Designing a minibinder against a hemerythrin-like protein

The target is a hemerythrin-like domain-containing protein from Cuniculiplasma, possibly a single domain of it. Its binding site is a helical surface, and the binder is a 79-residue miniprotein. All structures and outcomes here are computed, not measured.

Target sequence: MDVVEVLMTEHTAIRNISGNLMIDSDSSDFQLFVEYLKKCHIEIEEKVFVPVMKQVYNGENADLIKNIDRIMADHKLLETLATNIIKWKNEENSEILKNRVPMFFRLLQDHNNSEEDSLFTYWKNIESDVKKNTVTEVGNIIESFGLNAYSRVTGISRDFFSYVFR

Starting binder: SDEPVREALRRVIRALETGDEEAQRRAVLDLLRLIARNPELFSPDEPLSADDPINRVLDLYDNVDPSPEAIAFLEERVE

The predicted pose of the binder on its target:
């Protein structure tokens, strides 16, 4: 399995979760989702995907490097908005949540679409030697987040990822 | 180097004047991203403050009649 295949699988799971979390406003489910985004999904993008993209394309495709930086800048905004929503859920402020939860998920979806449309397509052209340790690095990040928590949030089986990342 | 933020804010204002809600939402999202990329305009330590540029911009997302004070506040921060 390839790093972009993992990220695309996670984007599909995020879209499914987003639908559920907009209906179900349980604070603990949203908080676990935010921890997954911050410590697992975004971590893979920033610590595994981006460094390899920059290694390969720096000096070769200036527009792509600029787009990487632009799209990755969304992560701080998304983390800030998620922190605000957790605070408002804990305060039981349903009026502000009514507008801010859908806005957060719209921003997240637009961000993920941007990665798919503008960044992920360049990964397939990277030589396998350059990418050879990246799947292990992804597996380490998922294991550090916790396989049980990962499966609970994403709906992806622990056994499936144990088989793939062996 | 705050010219892209001012242009994004003008696009929000134009969308409000024309009543184009989809253009308004796109312009607000672009403005949020530009504020995030300019850390001097972003105040993460006080995320619920009415003076936080993010909260001012968030009020524009679905609001078809925003207060002039909210717009003026953001314009002053960019100046």
């Amino acid at each position: 399995m390839d790093v972009v295949e993992v990220l695309m699988t996670e984007h599909t799971a995020i879209r499914n979760i987003s639908g559920n979390l907009m209906i179900d406003s349980d604070s603990s489910d949203f908080q676990l989702f935010v921890e997954y985004l911050k410590k697992c999904h975004i971590e893979i993008e920033e610590k595994v995907f981006v460094p390899v993209m920059k290694q390969v394309y720096n000096g070769e495709n200036a527009d792509l490097i600029k787009n990487i930086d632009r799209i990755m800048a969304d992560h701080k905004l998304l983390e800030t908005l998620a922190t605000n929503i957790i605070k408002w859920k804990n305060e039981e402020n349903s009026e502000i949540l009514k507008n801010r939860v859908p806005m957060f998920f719209r921003l997240l979806q637009d961000h993920n679409n941007s990665e798919e449309d503008s960044l992920f397509t360049y990964w397939k052209n990277i030589e396998s030697d350059v990418k050879k340790n990246t799947v292990t690095e992804v597996g380490n990040i998922i294991e550090s987040f916790g396989l049980n928590a990962y499966s609970r949030v994403t709906g992806i089986s622990r056994d499936f990822f144990s088989y793939v990342f062996r | 180097s705050d010219e892209p933020v001012r242009e994004a804010l003008r696009r929000v204002i134009r969308a409000l004047e024309t009543g184009d809600e989809e253009a308004q939402r796109r312009a607000v999202l672009d403005l949020l991203r530009l504020i995030a990329r300019n850390p001097e305009l972003f105040s993460p330590d006080e995320p619920l403050s009415a003076d936080d540029p993010i909260n001012r911009v968030l009020d524009l997302y679905d609001n078809v009649d925003p207060s002039p004070e909210a717009i003026a506040f953001l314009e002053e921060r960019v100046e």

The site combines nonpolar target residues, including L77, L81, W88, M103 and L107, with charged ones such as R70, D74, R100 and R106. The binder meets it with helices 2 and 3 and the loop between them. Each round tests several replacements in the binder against the baseline, the best design so far.

Round 1. Should we worry about what E22H+L32K+L58V does to binding?

Result: Yes, predicted binding is far worse, with no reliable pose. On binder helix 2, E22 has no lasting target contact and L32 grazes the target's L77 and L107. Binder L58, on helix 3, rests against target L81, R100 and M103. Lysine brings charge to a greasy patch and valine has less reach than leucine, so either could be responsible.

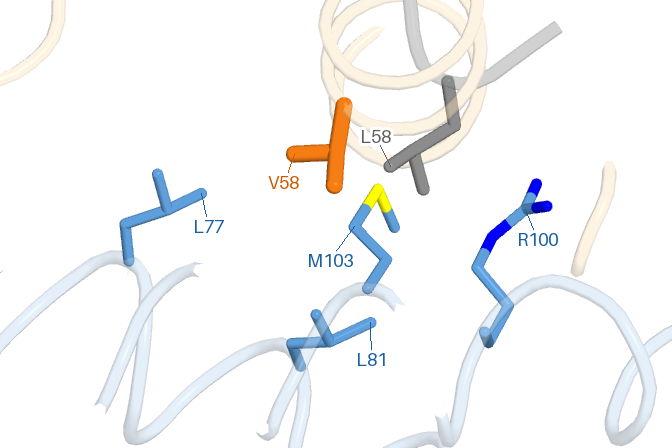
L58V near target L77, L81, R100 and M103, with the old side chain gray, the new one orange and target residues blue. Only one of the repeated predictions is pictured each time, with dashes for its possible hydrogen bonds; the text counts only contacts that most of the models share.

Round 2. Is E22P+R25W+D59M good or bad news for binding?

Result: Bad news, as predicted binding falls sharply and no dependable pose emerges. Replacing R25 on binder helix 2 removes a like charge near target R106, but methionine cannot keep the salt bridge from D59, on binder helix 3, to target R100. Proline at 22 may also strain helix 2.

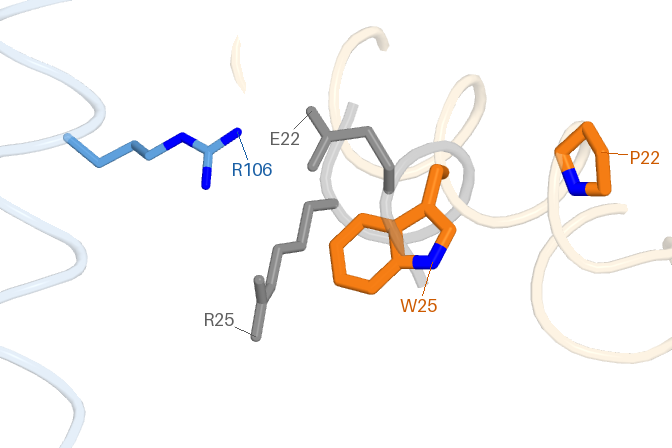
R25W and E22P near target R106, with the variant laid onto the earlier design's pose.

Round 3. Is the effect of Q24A+I54F+D62E on affinity positive, negative or null?

Result: Positive in the model, and this becomes the baseline. On binder helix 3, I54 only brushes target L77 and L81, whereas the larger F54 lies against L77 and T80. D62 has no steady partner, while the longer E62 reaches target M103. Position 24, on helix 2, stays out of contact. The pose shifts: binder R33 now meets target A73 and nears the like-charged R70, binder A36 meets target K76, and binder F42 leaves target T80. Better reach from helix 3 plausibly explains the gain.

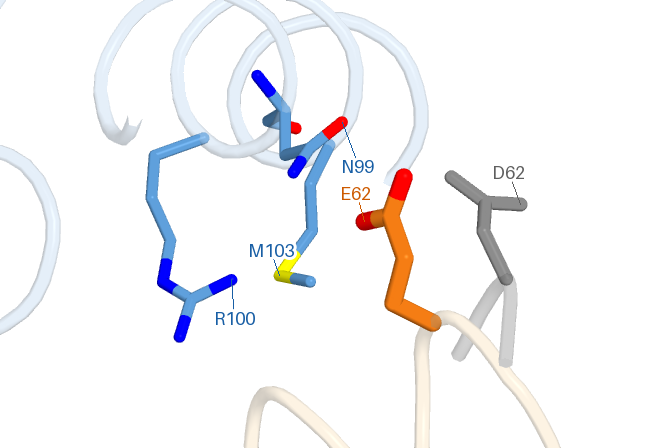
D62E beside target N99, R100 and M103.

Round 4. Briefly, what does R26E+L41H+E46D do to binding?

Result: It improves predicted binding, and all three replacements are kept. Binder position 26 on helix 2 and loop positions 41 and 46 have no steady target contact before or after, so contacts do not explain the gain.

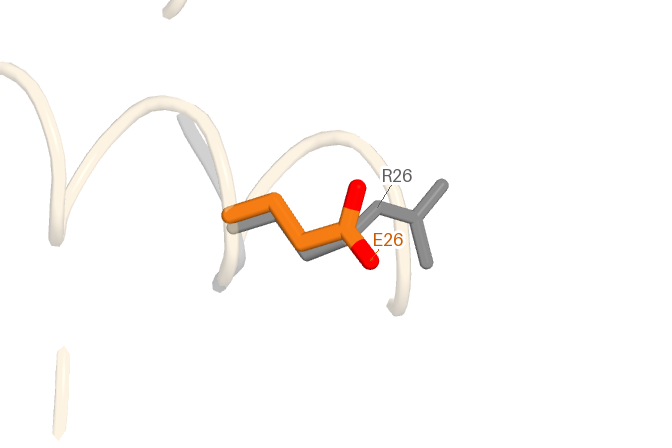
R26E, with no target residue close enough to be drawn.

Round 5. Is binding tighter or looser after R33L+A36E+P47H?

Result: Much looser, by prediction, and the model cannot place the binder with confidence. On binder helix 2, R33 lies along target R70 and A73 and forms a salt bridge with D74, which leucine cannot do. Binder A36 nestles against target K76 and L77, where glutamate may be too large and polar. Binder loop residue P47 only skims target N84 and W88. The helix replacements seem the likelier causes.

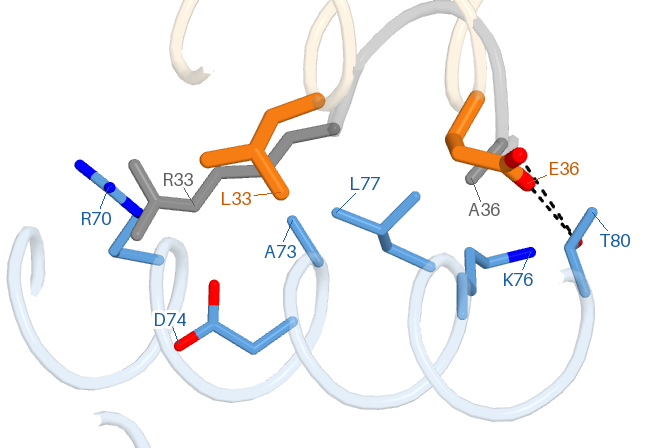
R33L and A36E among target R70, A73, D74, K76, L77 and T80.

Round 6. Is P47E+D59E+E62L any cause for concern about binding?

Result: Yes, binding is predicted to worsen greatly, without a trustworthy pose. In the baseline, E62 on binder helix 3 touches target N99 and M103 and pairs with R106. Leucine forfeits that salt bridge. D59E retains the charge that faces target R100, while P47E removes a proline that may shape the binder's loop. The lost charge at 62 is a reasonable suspect, though it is not tested alone.

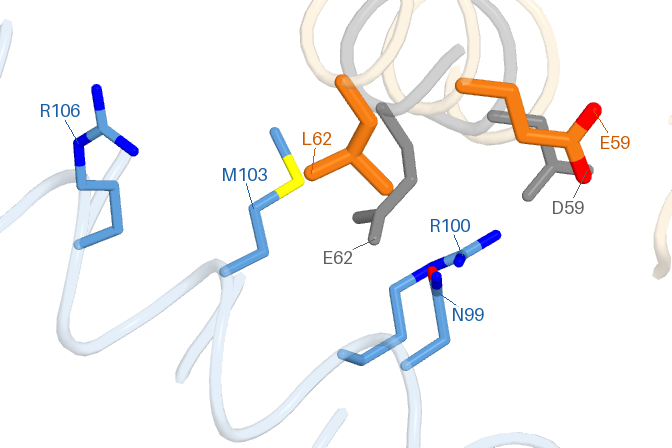
E62L and D59E near target N99, R100, M103 and R106.

Round 7. What is the news for binding with L48F+F54L+N55D?

Result: Bad, since predicted binding suffers badly. Binder loop residue L48 packs against target K87 and W88 and makes a backbone hydrogen bond to W88, and F48 keeps none of this. On helix 3, L54 merely grazes target T80 and N84, losing the ring's packing on L77. Binder D55 keeps the backbone hydrogen bond to target R100 and adds a salt bridge there, but gives up asparagine's contact with W88. The new charge pair apparently cannot repay the lost packing.

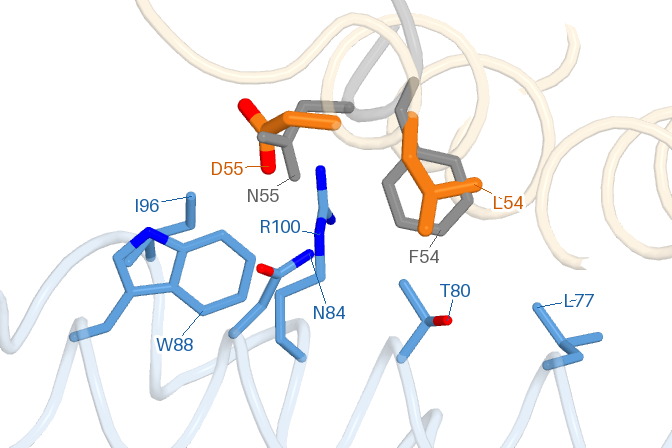
N55D and F54L near target L77, T80, N84, W88, I96 and R100.

Round 8. Does L48E+L58Y have a positive, negative or null effect on affinity?

Result: Strongly negative in the prediction, with no credible pose. Glutamate puts a charge where the binder's loop leucine covers target K87 and W88. On binder helix 3, tyrosine may crowd the space L58 fills among target L81, R100 and M103. Either could account for the loss.

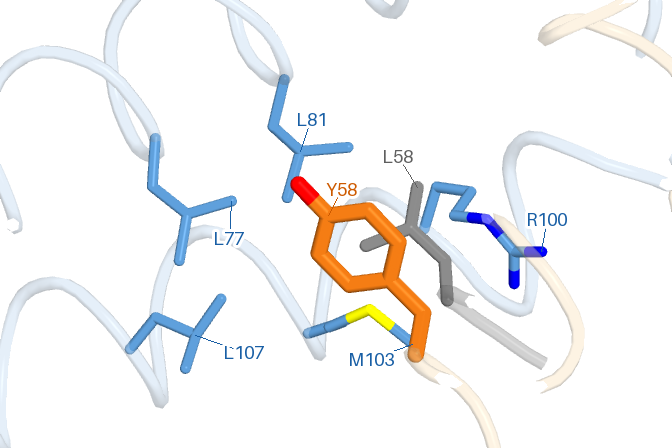
L58Y among target L77, L81, R100, M103 and L107.

Round 9. In brief, how does L29D+N55D affect binding?

Result: It severely impairs modelled binding, and no convincing pose is found. L29 on binder helix 2 leans on target L107, a poor neighbor for aspartate. N55D on helix 3 again replaces a residue that contacts target W88 and R100. Both designs carrying it fare badly, but each has other suspect replacements.

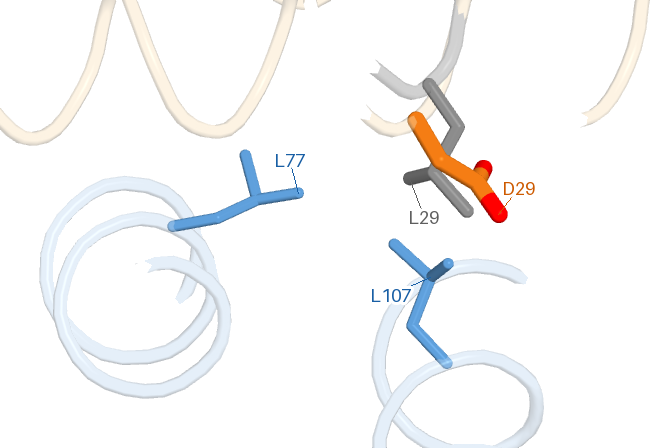
L29D near target L77 and L107, with the variant laid onto the earlier design's pose.

Round 10. Does R33S+N55E+D59Y tighten or loosen binding?

Result: It is expected to loosen it greatly, and the pose becomes uncertain. Serine on binder helix 2 cannot pair with target D74, and tyrosine on helix 3 lacks the charge to pair with target R100. Glutamate also replaces the neutral binder N55 beside target W88. Losing both salt bridges is a plausible cause.

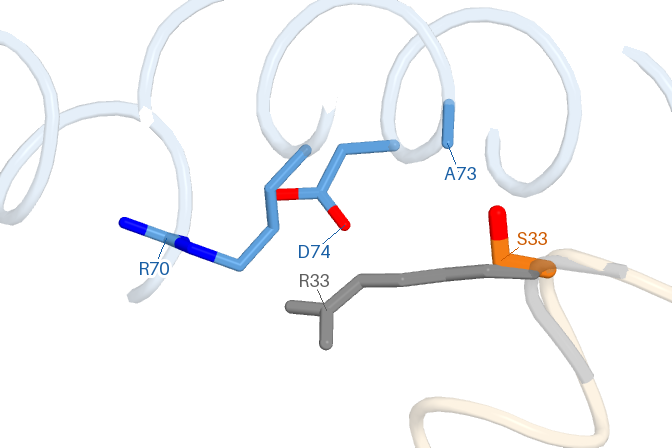
R33S near target R70, A73 and D74, with the variant laid onto the earlier design's pose.

Round 11. Need we worry about binding with R37V+V57L?

Result: No, predicted binding improves, and the pair enters the baseline. On binder helix 2, R37 hardly reaches target D69 and A73, whereas V37 sits against A73 and K76. A compact nonpolar side chain may suit this spot better than a positive charge near a lysine. Binder position 57, on helix 3, stays out of contact, though it could help indirectly. Binder L48 loses its contact with target K87.

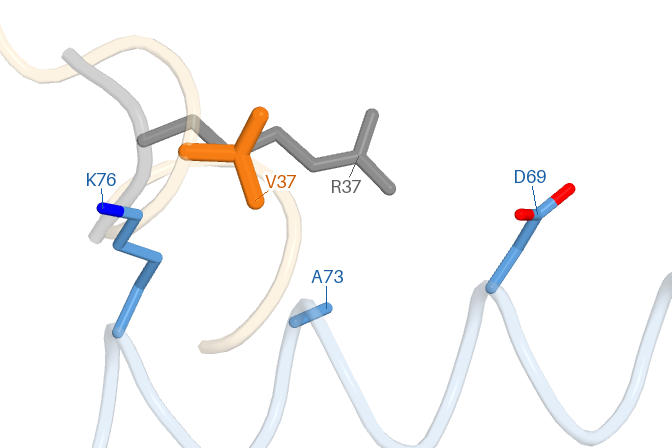
R37V near target D69, A73 and K76.

Round 12. Does N38H+E76R bring good or bad news for binding?

Result: Good news, as computed binding rises, and both replacements are carried forward. Neither binder loop position 38 nor position 76 on helix 4 has a steady target contact before or after. Binder L48 regains target K87, but any benefit from these replacements appears indirect.

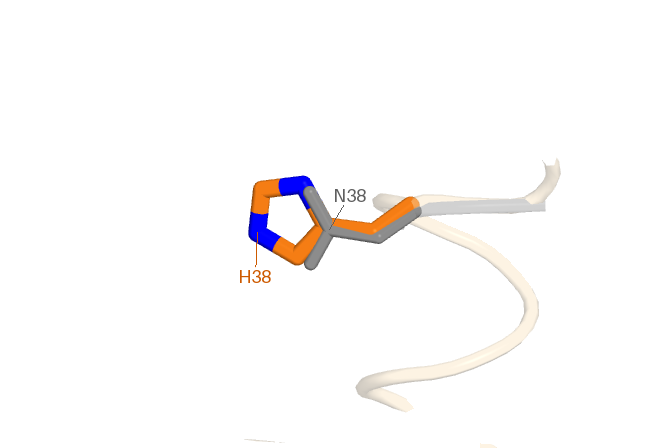
N38H, with no target residue near enough to be drawn.

Round 13. Is affinity affected positively, negatively or not at all by P47E+R56A?

Result: Negatively, according to the model. Binder E47 loses proline's faint touch on target N84 and W88, and position 56 on helix 3 contacts the target in neither form. These small differences explain little, although the loop may be less well held without its proline.

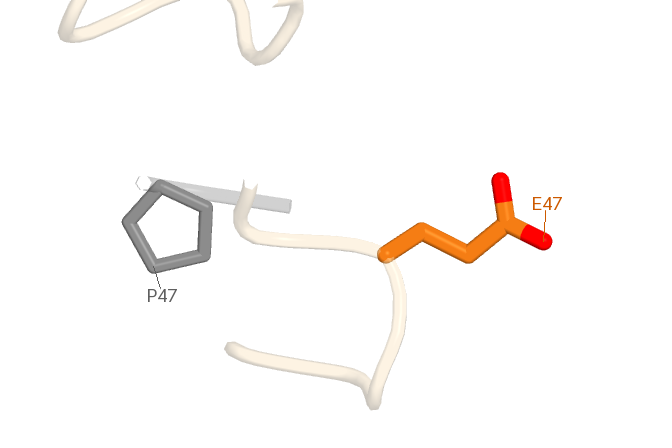
P47E, with the old binder laid onto the new pose and no target residue close enough to be drawn.

Round 14. What does N55Q+D59E do to binding?

Result: Little, as predicted binding is about the same, and the baseline stands. On binder helix 3, Q55 preserves the packing on target W88 and the hydrogen bonding to R100, while E59 preserves the salt bridge to R100. Binder L29 also picks up target L107 again. Both positions seem to accept extra length when their chemistry is conserved, which makes D59E a less likely culprit in round 6.

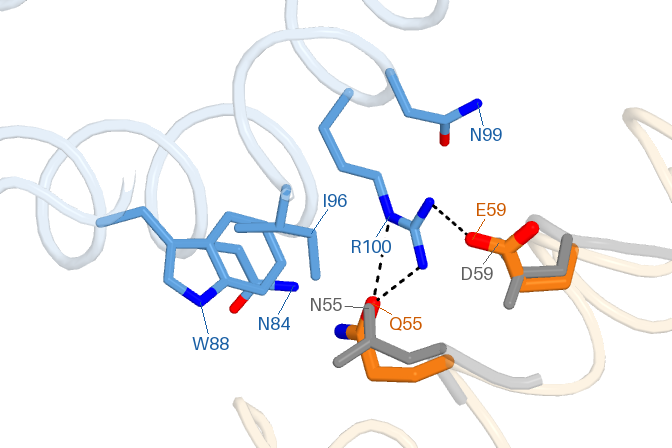
N55Q and D59E near target N84, W88, I96, N99 and R100.

Round 15. Tighter or looser binding with I35L+S49T+N63E?

Result: Looser, the model predicts. Binder position 35 on helix 2 and loop positions 49 and 63 have no steady target contacts in either design. Yet binder L48 comes away from target K87 and W88, while binder F54 gains target L81. The neighboring S49T may disturb the loop, but its effect is not isolated.

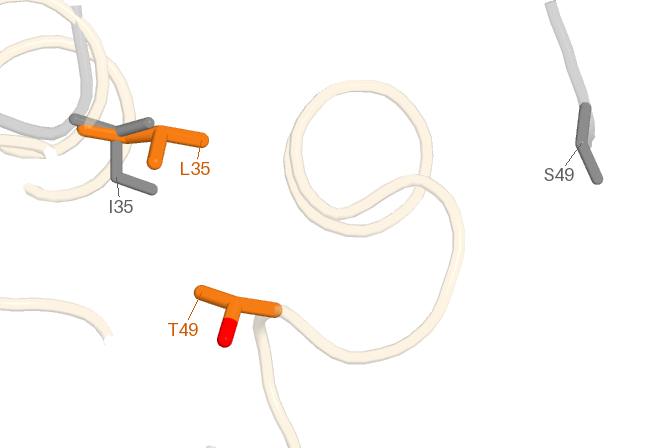
I35L and S49T, with no target residue close enough to be drawn.

Round 16. Is there reason to worry about binding after F54R+L58Q?

Result: Yes, predicted binding is far worse. On binder helix 3, R54 loses the ring's packing on target L77 and T80. Q58 still rests on target R100 and M103 and adds a hydrogen bond to R100. The pose shifts, pulling binder L48 off target K87 and W88 and binder N55 off W88, and bringing binder R25 near the like-charged target R106. New contacts from binder L29 to target L107 and from the binder's A50 backbone to target N84 do not compensate. Polar side chains seem ill suited to this central patch.

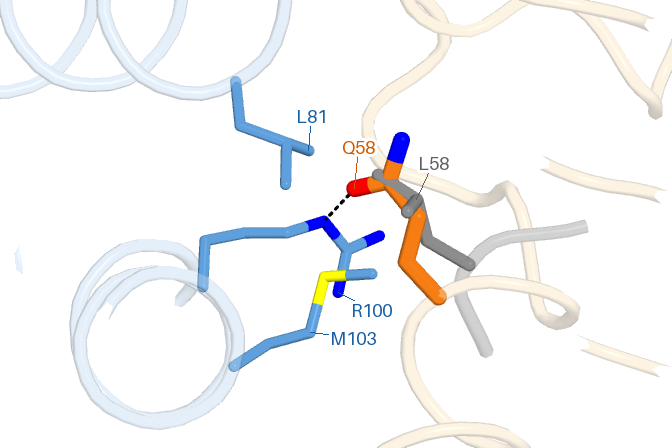
L58Q near target L81, R100 and M103.

The best design overall is the baseline set in round 12. It carries Q24A+R26E+R37V+N38H+L41H+E46D+I54F+V57L+D62E+E76R, has a confidently modelled interface, and is predicted to bind far better than the start.

Final binder: SDEPVREALRRVIRALETGDEEAAREAVLDLLRLIAVHPEHFSPDDPLSADDPFNRLLDLYENVDPSPEAIAFLERRVE

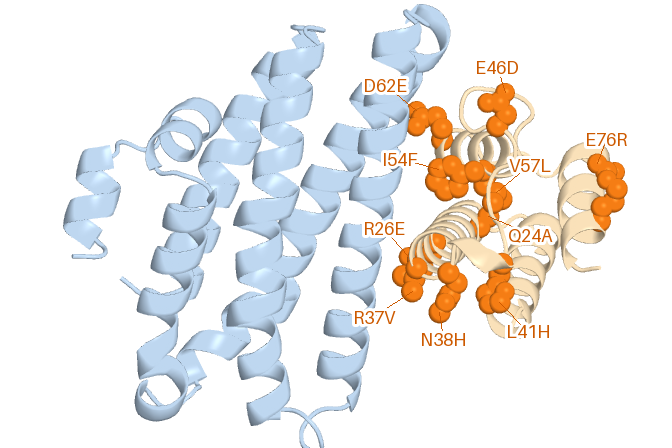
The whole final complex, with the target pale blue, the binder pale orange and side chains that differ from the start as orange spheres.

For this target, the predictions favor a nonpolar center flanked by salt bridges, though every replacement was tested in company. The center takes binder F54 on target L77 and T80, L58 on R100 and M103, and Y61 on L107. Binder helix 2 adds L32 on target L77 and the compact A36 and V37 along A73, K76 and L77. In the loop, binder L48 covers target K87 and W88.

Around this packing, the predictions favor arginine at binder 33 for target D74, aspartate or glutamate at binder 59 for target R100, and glutamate at binder 62 for target R106. Binder 55 does best with a neutral amide, asparagine or glutamine, bridging target W88 and R100. They disfavor designs that remove those charge pairs, put charge at binder 29, 32, 36, 48, 54 or 55, swap out the leucines at 48 or 58, or loosen the loop's hold on target W88.